# Mutations in an antibody Fv modeled against a FeoA family protein

The binder, an antibody Fv, covered a patch of strands and loops on a FeoA family protein from Nostocales. This surface combined exposed isoleucines and a neighboring glycine-containing loop with charged residues near the end of the chain. All structures and binding outcomes described here were computed, not measured.

Target sequence: MFTPFSFTGCSLELLKPGEKGIIISCKTQDESIRKKLISMGITTGNSIILEQQFPSLIVKFNNISMTIDRQTARAIYVRVVDG

Starting design: VH: QVQLQQSGADLVRPGASVKLSCTASGFTVTSSYIHWVKQRPEQGLEWIGRIRLRNGDTKYAPKFQDKATLTADTSSNTAYLQLSSLTSEDTAVYYCGRFFTDGSWGQGTTLTVSS VL: DIVMTQSQKLMSTSVGDRVSITCKASQIIIFFVAWYQQKPGQSPKPLIYLASRRHTGVPDRFTGSGSGTDFTLTINNVQSDDLADYFCLQEFESPRTFGAGTKLELK

The predicted pose of the binder on its target:
């Protein structure tokens, strides 16, 4: 993923409540985060919705709402879709 | 299922303004974006802009920024496209659509601008 | 603005054939391409989103492929009902831009 003038996406952590993103990549060197991403079934092309920013991040993925820690959310890159 | 119902055909004179409507019905309508597209036979499809029904947030193609105004009425789930200072170049079929959400399009509104 | 080029304006085919319609983006758009079908006097109907995913109700004979800049809509076992205009749409950035379309007709 290249980023110098990239408008390709942003981290899942930065979405506003109600925004839907399409997962375009995952970036992490942390083995525990990588295992968590695998266990969640995070794959490119799938959608994810940020439901709540505060007090904790809640996302909807595969039609299931779940709390996600901020370090894990930082590893997921999405492109926000208009609609 | 979501349906997009557009206002009927309109015949207007140059210099006038017109307001076209697109009413959305269905379970998830208020959370969606409504996009507007102009279609002319020889110029193809042109994206005008889009509006988020819940909060009226808009984005326009640069070529339509001084021509088009998008508004919404959330109580009736209706998006509006207002076209100003009409000329013969505005004669077209205008579509609303949900694109990313489910790919649905309204039935289109034919606008004819004629002296 | 991203230019979406459909180099084939018109394609002649026969029922039962396999047809491939191409669309090229002027920059990398990952997989943010949709394909639509339009018949005369009708509004466009969705076929494919995210380059390769079929919309609900679209027959399996319609497949999309590609990523980056080069995208293809393939129609297997063409039916007479498939005679229409087909166009791509990039959904990578605003302004959204369309290909000029490819008309599919019978020989």
């Amino acid at each position: 993923m290249f980023t110098p003038f990239s408008f390709t996406g942003c981290s899942l952590e930065l979405l506003k409540p109600g925004e839907k993103g399409i997962i375009i990549s995952c970036k992490t060197q942390d083995e525990s985060i990588r295992k968590k991403l695998i266990s969640m079934g995070i794959t490119t092309g799938n959608s994810i919705i940020l439901e709540q920013q505060f007090p904790s991040l809640i996302v909807k993925f595969n039609n299931i709402s779940m709390t996600i820690d901020r370090q894990t959310a930082r590893a997921i890159y999405v492109r926000v879709v208009d609609g | 299922q979501v349906q997009l119902q557009q206002s009927g055909a309109d015949l207007v004179r140059p210099g006038a303004s017109v307001k076209l409507s697109c009413t959305a019905s269905g379970f998830t309508v208020t959370s969606s974006y409504i996009h507007w597209v102009k279609q002319r036979p020889e110029q193809g499809l042109e994206w005008i802009g889009r509006i988020r029904l819940r909060n009226g947030d808009t984005k326009y193609a640069p070529k339509f920024q001084d021509k088009a105004t998008l508004t919404a009425d959330t109580s009736s789930n209706t998006a509006y496209l207002q076209l100003s200072s009409l000329t013969s170049e505005d004669t077209a079929v205008y579509y609303c659509g949900r694109f990313f959400t489910d790919g649905s399009w309204g039935q289109g509104t034919t606008l004819t601008v004629s002296s | 603005d991203i230019v979406m080029t459909q180099s084939q304006k018109l394609m002649s085919t026969s029922v039962g054939d396999r047809v491939s319609i191409t669309c090229k983006a002027s920059q990398i758009i990952i997989f943010f391409v949709a394909w639509y079908q339009q018949k005369p006097g009708q509004s466009p109907k969705p076929l494919i989103y995210l380059a390769s995913r079929r919309h609900t109700g679209v027959p399996d004979r319609f497949t999309g492929s590609g990523s980056g800049t080069d995208f293809t809509l393939t129609i297997n076992n063409v039916q007479s009902d498939d005679l229409a205009d087909y166009f791509c749409l990039q959904e990578f950035e605003s302004p959204r831009t369309f290909g000029a379309g490819t008309k599919l007709e019978l020989k």

Binder residues carry the prefix H: (heavy chain) or L: (light chain), and target residues have none. Numbering is sequential along each chain rather than following an antibody scheme. Initially, the light chain covered Ile22, Ile24, Gly45 and Arg79, the heavy chain reached Ile22 and Val81 to Gly83, and both chains formed salt bridges with Asp82. Each step was made on and compared with the baseline, the best design up to that point.

## Step 1. H:Y33P and L:F32E

H:Tyr33, in CDR-H1, packed against Asp82 and Gly83, while L:Phe32, in CDR-L1, lay across Ile22, Ile24 and Arg79. The calculation disfavored the pair. Proline retained only Gly83, and glutamate gave up Ile24 while forming a salt bridge with Arg79. H:His35 and H:Arg52 also gained polar contacts, but these apparently did not repay the lost aromatic packing.

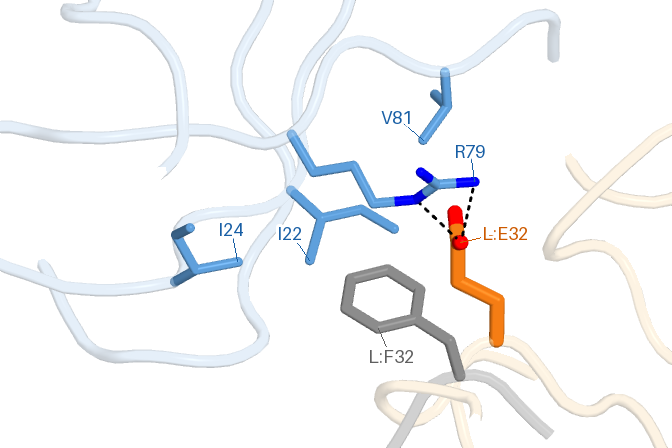
L:F32E near Ile22, Ile24, Arg79 and Val81, with the old side chain gray, the new one orange and target residues blue. The close-ups each come from a single predicted structure, whose polar contacts are dashed; a bond that most other predictions lack is treated as absent in the text.

## Step 2. L:F32W and L:S94I

L:Phe32 covered the two isoleucines and Arg79, whereas L:Ser94, in CDR-L3, only grazed Asp82. The result was a large predicted loss. No reliable pose emerged, so crowding by the larger tryptophan and an unsuitable hydrophobic group beside Asp82 remained conjectures.

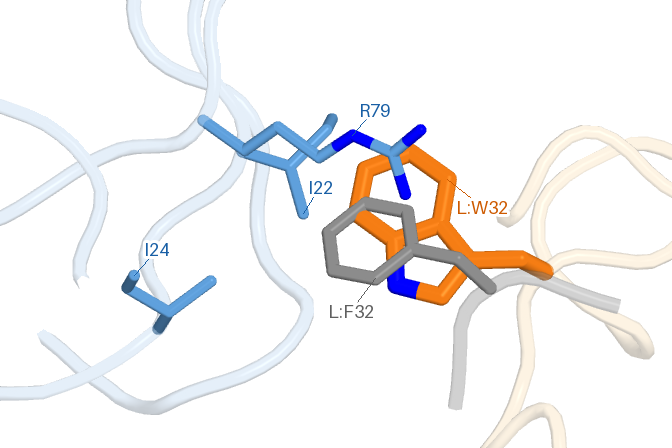
L:F32W beside Ile22, Ile24 and Arg79.

## Step 3. H:F100Y and L:F92Y

H:Phe100, in CDR-H3, rested on Ile22 and Val81. L:Phe92, in CDR-L3, packed against Arg79 and hydrogen-bonded to it through its own backbone. Predicted binding was essentially unchanged, and the baseline stayed. H:Tyr100 contacted Val81 and Gly83, and L:Tyr92 kept both interactions with Arg79, suggesting room for the added hydroxyls but little use for them.

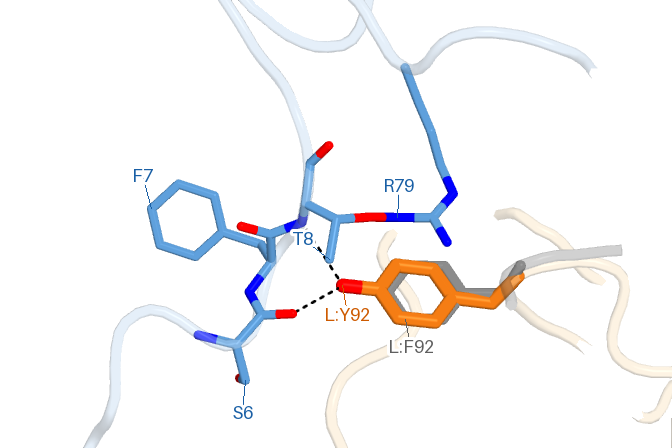
L:F92Y with Ser6, Phe7, Thr8 and Arg79.

## Step 4. H:Y33S and L:F92L

These mutations removed the rings that lay against Asp82 and Gly83 (H:Tyr33) and against Arg79 (L:Phe92). Predicted binding was weaker. Serine traded packing for a hydrogen bond to the Asp82 backbone, leucine kept the Arg79 contacts, and H:Phe100 left Ile22. Smaller side chains probably covered the surface less well, and leucine could not offer arginine an aromatic face.

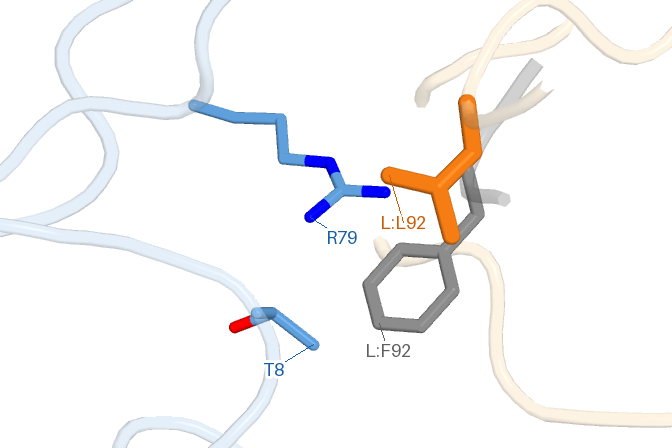
L:F92L next to Thr8 and Arg79.

## Step 5. L:F31I and L:R96Y

L:Phe31, in CDR-L1, spanned Ile22, Ile24 and Gly45, and L:Arg96, in CDR-L3, formed a salt bridge with Asp82. The calculation showed no clear preference, so neither mutation was kept. Isoleucine merely brushed Thr44 and Gly45, while tyrosine hydrogen-bonded to Asp82. H:Phe100 moved from Ile22 onto Asp82 and Gly83, and H:Arg52 reached the Gly18 backbone, which may have offset the lost contacts.

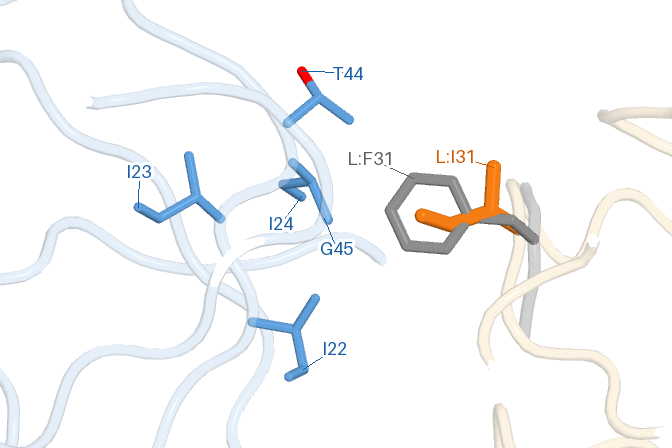
L:F31I near Ile22, Ile23, Ile24, Thr44 and Gly45.

## Step 6. L:R53L and L:F92Q

L:Arg53, in CDR-L2, lay against Gly45 and hydrogen-bonded to Asn46, while L:Phe92 engaged Arg79. This combination was strongly disfavored by the calculation. The complex could not be modeled with confidence. Removing a hydrogen-bond donor and an aromatic face may have loosened both flanks of the light-chain site.

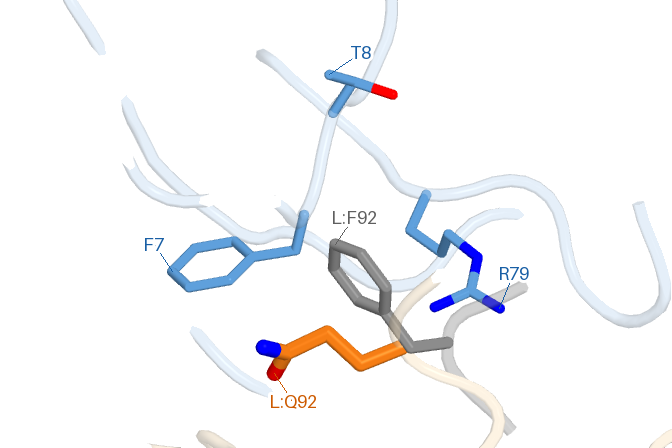
L:F92Q beside Phe7, Thr8 and Arg79.

## Step 7. H:Y33F and L:I30W

H:Tyr33 covered Asp82 and Gly83, and L:Ile30, in CDR-L1, lightly touched Thr8 and Ile24. A predicted loss followed. Without a dependable pose, the missing tyrosine hydroxyl could not be separated from the added bulk of tryptophan as a cause.

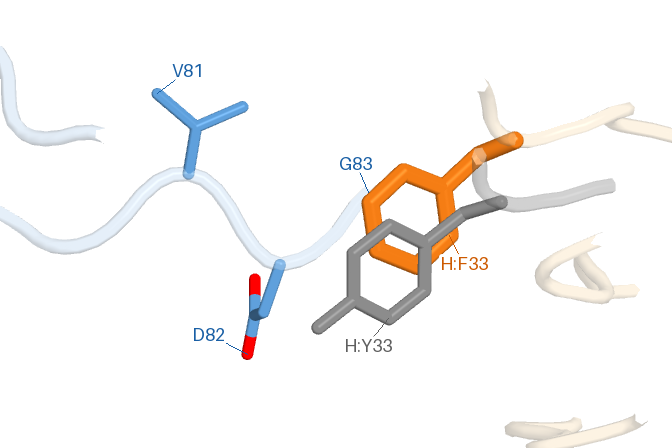
H:Y33F with Val81, Asp82 and Gly83.

## Step 8. L:E93D and L:R96K

Both mutations conserved charge in CDR-L3, where L:Glu93 grazed Arg79 and L:Arg96 paired with Asp82. Predicted binding was stronger, and the variant became the baseline. Aspartate made only marginal contact with Phe7 and Arg79, lysine only brushed Asp82, and H:Phe100 lost Ile22. The contacts did not explain the gain, although smaller side chains of the same charge may have fitted the loop better.

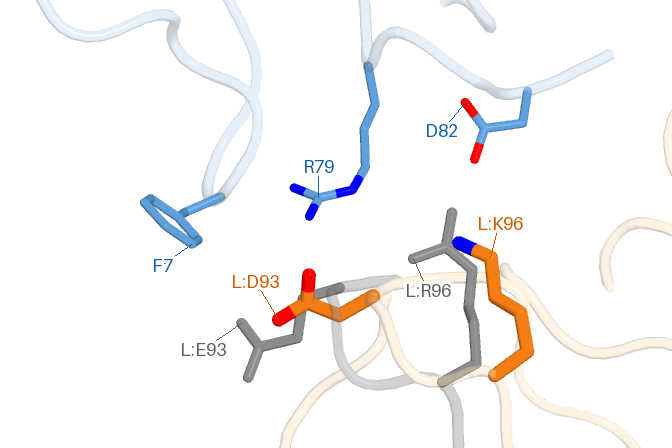
L:R96K and L:E93D near Phe7, Arg79 and Asp82.

## Step 9. H:G103A and L:F32I

H:Gly103, in CDR-H3, had no stable contact with the target, whereas L:Phe32 bridged Ile22, Ile24 and Arg79. The variant was disfavored by the calculation. Alanine also stayed clear of the target, and isoleucine kept only Arg79. L:Phe31 gained Thr44 and L:Lys96 formed a salt bridge with Asp82, but the branched side chain probably left too much of the isoleucine patch uncovered.

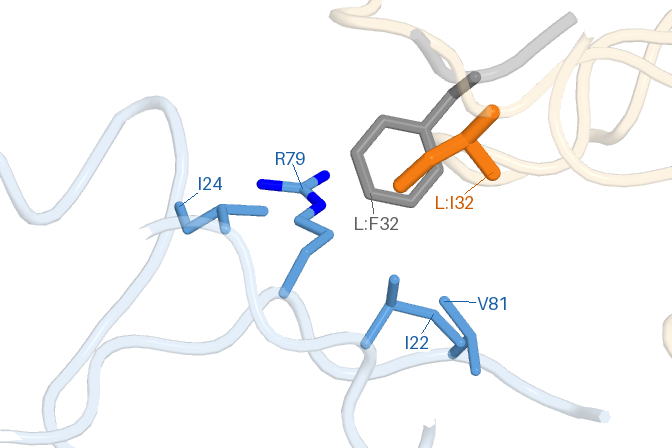
L:F32I beside Ile22, Ile24, Arg79 and Val81.

## Step 10. L:F31H and L:F32Y

These adjacent phenylalanines shared Ile22 and Ile24, with L:Phe31 extending to Gly45 and L:Phe32 to Arg79. Predicted binding was much weaker, and no trustworthy pose was obtained. Both replacements remained aromatic but added polar atoms, which a patch of isoleucines would be expected to accommodate poorly.

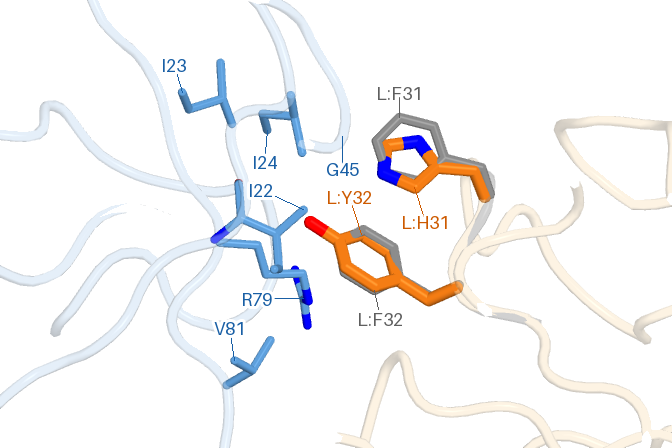
L:F32Y and L:F31H, laid onto the baseline pose, near Ile22, Ile24, Gly45 and Arg79.

## Step 11. H:R52I and L:I30E

H:Arg52, in CDR-H2, hydrogen-bonded to the Gly18 backbone, and L:Ile30 sat at the edge of Ile24. The calculation strongly disfavored this pair and left its pose uncertain. Isoleucine could not supply the side-chain hydrogen bond, and glutamate would have brought charge close to a hydrophobic residue. Either change could have contributed.

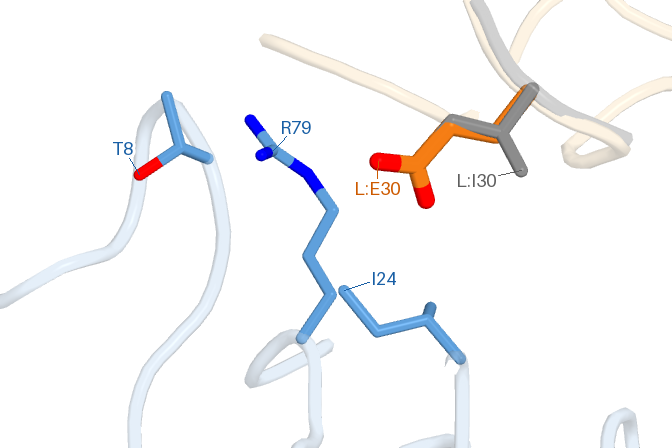
L:I30E, superimposed on the baseline pose, with Thr8, Ile24 and Arg79.

## Step 12. H:R50Y and H:R52N

In CDR-H2, H:Arg50 packed against Asp82 and formed a salt bridge with it, while H:Arg52 reached the Gly18 backbone. Replacing both gave a predicted loss. Tyrosine preserved only the packing, and the shorter asparagine had no lasting target contact. L:Lys96 paired with Asp82, but apparently could not make up for the arginines' reach and positive charge.

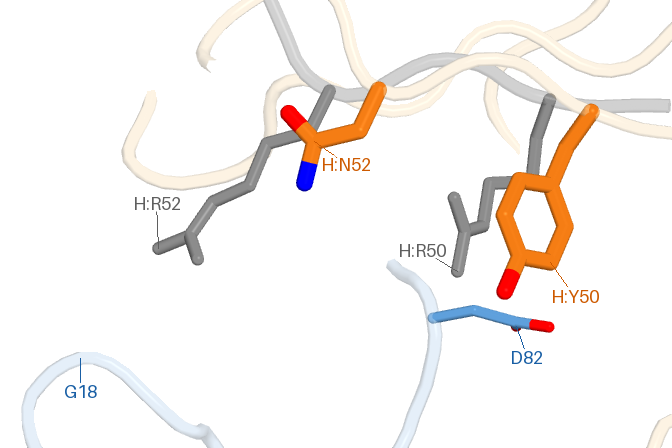
H:R50Y and H:R52N near Gly18 and Asp82.

## Step 13. H:Y33G and L:F32R

H:Tyr33 lay over Asp82 and Gly83, and L:Phe32 over Ile22, Ile24 and Arg79. Predicted binding became far weaker, with no credible pose. Glycine offered no side chain for packing, and arginine would have placed a positive charge beside both the isoleucines and the like-charged Arg79.

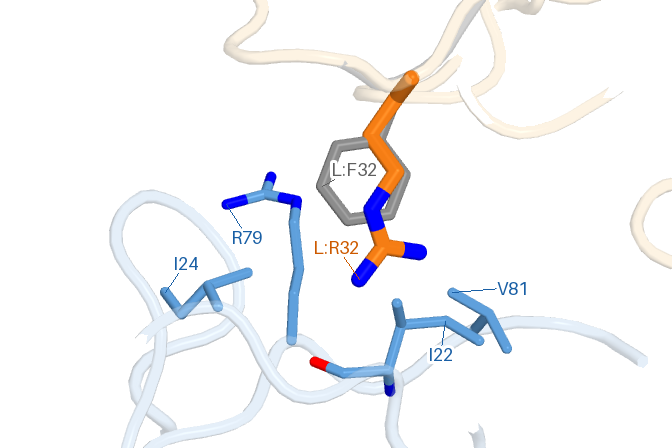
L:F32R, overlaid on the baseline pose, with Ile22, Ile24, Arg79 and Val81.

## Step 14. L:F32L and L:L50V

L:Phe32 and L:Leu50, the latter in CDR-L2, both contacted Ile22. The phenylalanine also covered Ile24 and Arg79, and the leucine touched Gly45. Shrinking both produced a large predicted loss and no well-defined pose. Because both replacements were hydrophobic, size and shape seemed to matter here as well as hydrophobicity.

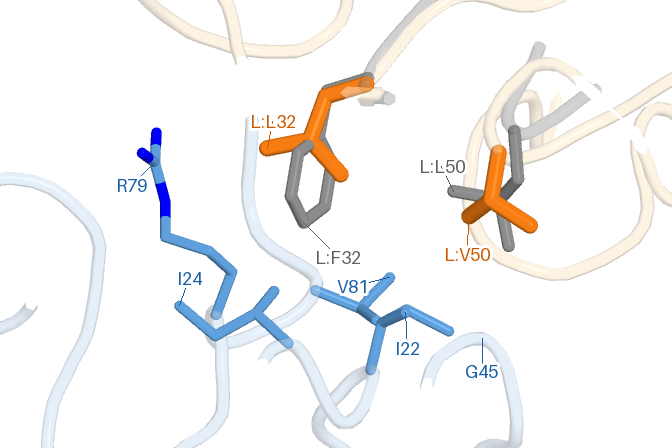
L:F32L and L:L50V around Ile22, Ile24, Gly45, Arg79 and Val81.

## Step 15. H:F99L and H:G103A

Neither H:Phe99 nor H:Gly103, both in CDR-H3, made a persistent contact with the target. The pair was strongly favored by the calculation and became the baseline. Leucine only grazed Gly83, alanine remained out of contact, and L:Lys96 gained a salt bridge with Asp82. That bridge had also appeared in the disfavored variants of steps 9 and 12, so it was unlikely to be the whole explanation. A better-shaped or less flexible CDR-H3 was plausible, but neither mutation was tested alone.

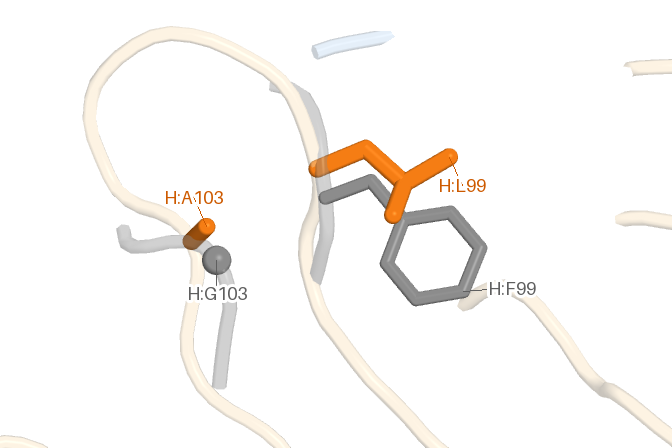
H:F99L and H:G103A, with no target residue close enough to be drawn.

## Step 16. H:H35Q and L:F31L

H:His35, in CDR-H1, hydrogen-bonded to the Asp82 backbone, and L:Phe31 covered Ile22, Ile24 and Gly45. Predicted binding fell sharply. Glutamine preserved the hydrogen bond, but leucine lost steady contact and L:Ile30 came away from Ile24, while L:Asp93 gained a salt bridge with Arg79. Lost CDR-L1 packing was a likely contributor, although the neutral result with isoleucine in step 5 suggested that its cost depended on the rest of the design.

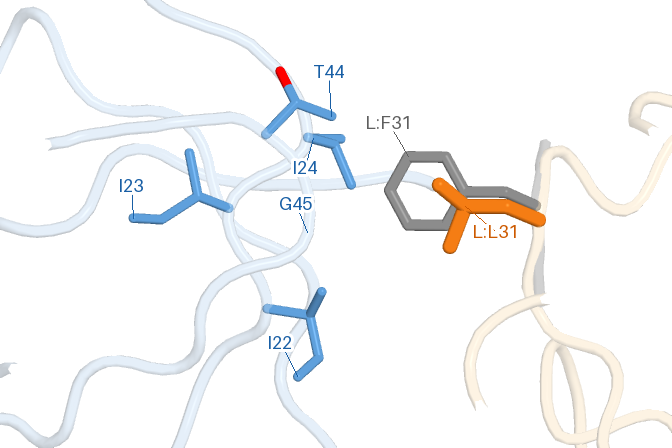
L:F31L near Ile22, Ile23, Ile24, Thr44 and Gly45.

## Step 17. H:H35L and L:R53L

H:His35 bonded to the Asp82 backbone. L:Arg53 lay against Gly45 and hydrogen-bonded to Asn46 and to the backbone of Thr44 and Gly45. The outcome was a large predicted loss. The leucines only skimmed Gly83 and Gly45, respectively, and H:Phe100 lost Asp82 and Gly83. New contacts from H:Trp47, H:Arg50 and H:Lys59 to the target's tail apparently did not replace hydrogen bonds that leucine could not make.

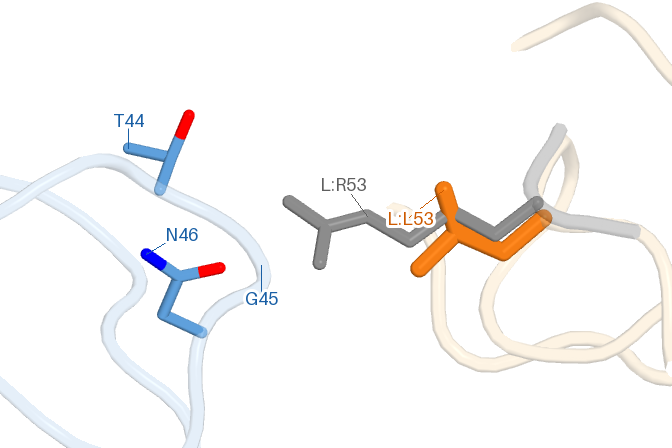
L:R53L beside Thr44, Gly45 and Asn46.

## Step 18. H:L99T and L:F92N

H:Leu99 sat at the edge of Gly83, while L:Phe92 packed against Thr8 and Arg79 and bonded to Arg79 through its backbone. The calculation strongly disfavored the variant. Threonine hydrogen-bonded to Asp82, and asparagine kept the backbone bond but lost the packing. The pose shifted, bringing H:Phe100 onto Ile22 and Arg79 but separating H:Arg50 from Asp82 and H:Arg52 from Gly18. The small polar replacements probably supported the earlier orientation less well.

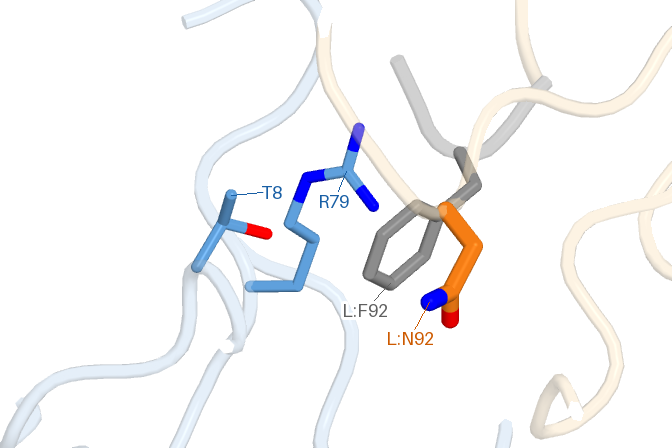
L:F92N next to Thr8 and Arg79.

## Final design and target preferences

The best design came from step 15 and carried H:F99L, H:G103A, L:E93D and L:R96K. Its predicted binding was much stronger than that of the starting design, and its interface was modeled with confidence.

Final design: VH: QVQLQQSGADLVRPGASVKLSCTASGFTVTSSYIHWVKQRPEQGLEWIGRIRLRNGDTKYAPKFQDKATLTADTSSNTAYLQLSSLTSEDTAVYYCGRLFTDASWGQGTTLTVSS VL: DIVMTQSQKLMSTSVGDRVSITCKASQIIIFFVAWYQQKPGQSPKPLIYLASRRHTGVPDRFTGSGSGTDFTLTINNVQSDDLADYFCLQEFDSPKTFGAGTKLELK

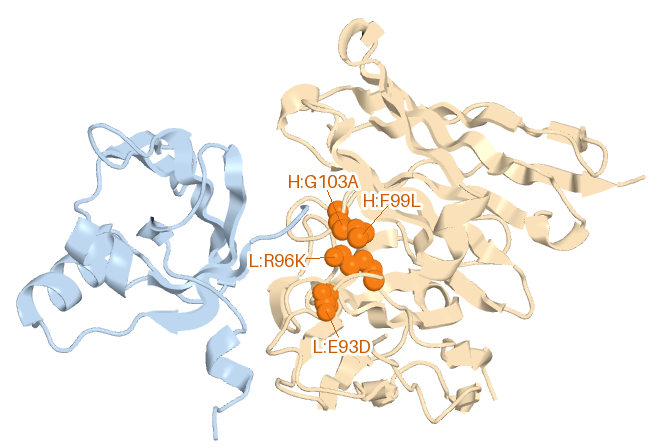
The final complex, with the target pale blue, the binder pale orange and side chains that differ from the start shown as orange spheres.

Because mutations were made in pairs, preferences at single positions remained inferences. Over Ile22 and Ile24, the predictions favored broad nonpolar cover from L:Phe31 and L:Phe32, supported by L:Ile30 and L:Leu50. Every variant that replaced L:Phe32 was disfavored, whereas position L:31 tolerated isoleucine in one context. Arg79 was best matched by an aromatic ring at L:92, either phenylalanine or tyrosine, and the loop from Thr44 to Asn46 by the long hydrogen-bond donor L:Arg53.

Around Val81, Asp82 and Gly83, the predictions favored packing from H:Tyr33 and H:Phe100, positive charge from H:Arg50 and L:Lys96, and a hydrogen bond from H:His35 to the target backbone. In the final model, H:Arg52 also bonded to the Gly18 backbone, and H:Thr101 and H:Asp102 met Lys20 with a hydrogen bond and a salt bridge, respectively.

The predicted gains came from modest changes in CDR-L3 and CDR-H3 that left the main aromatic residues in place. The predictions argued against placing charged or polar groups over the isoleucines, replacing hydrogen-bond donors with aliphatic side chains, and trading aromatic packing for an isolated polar contact.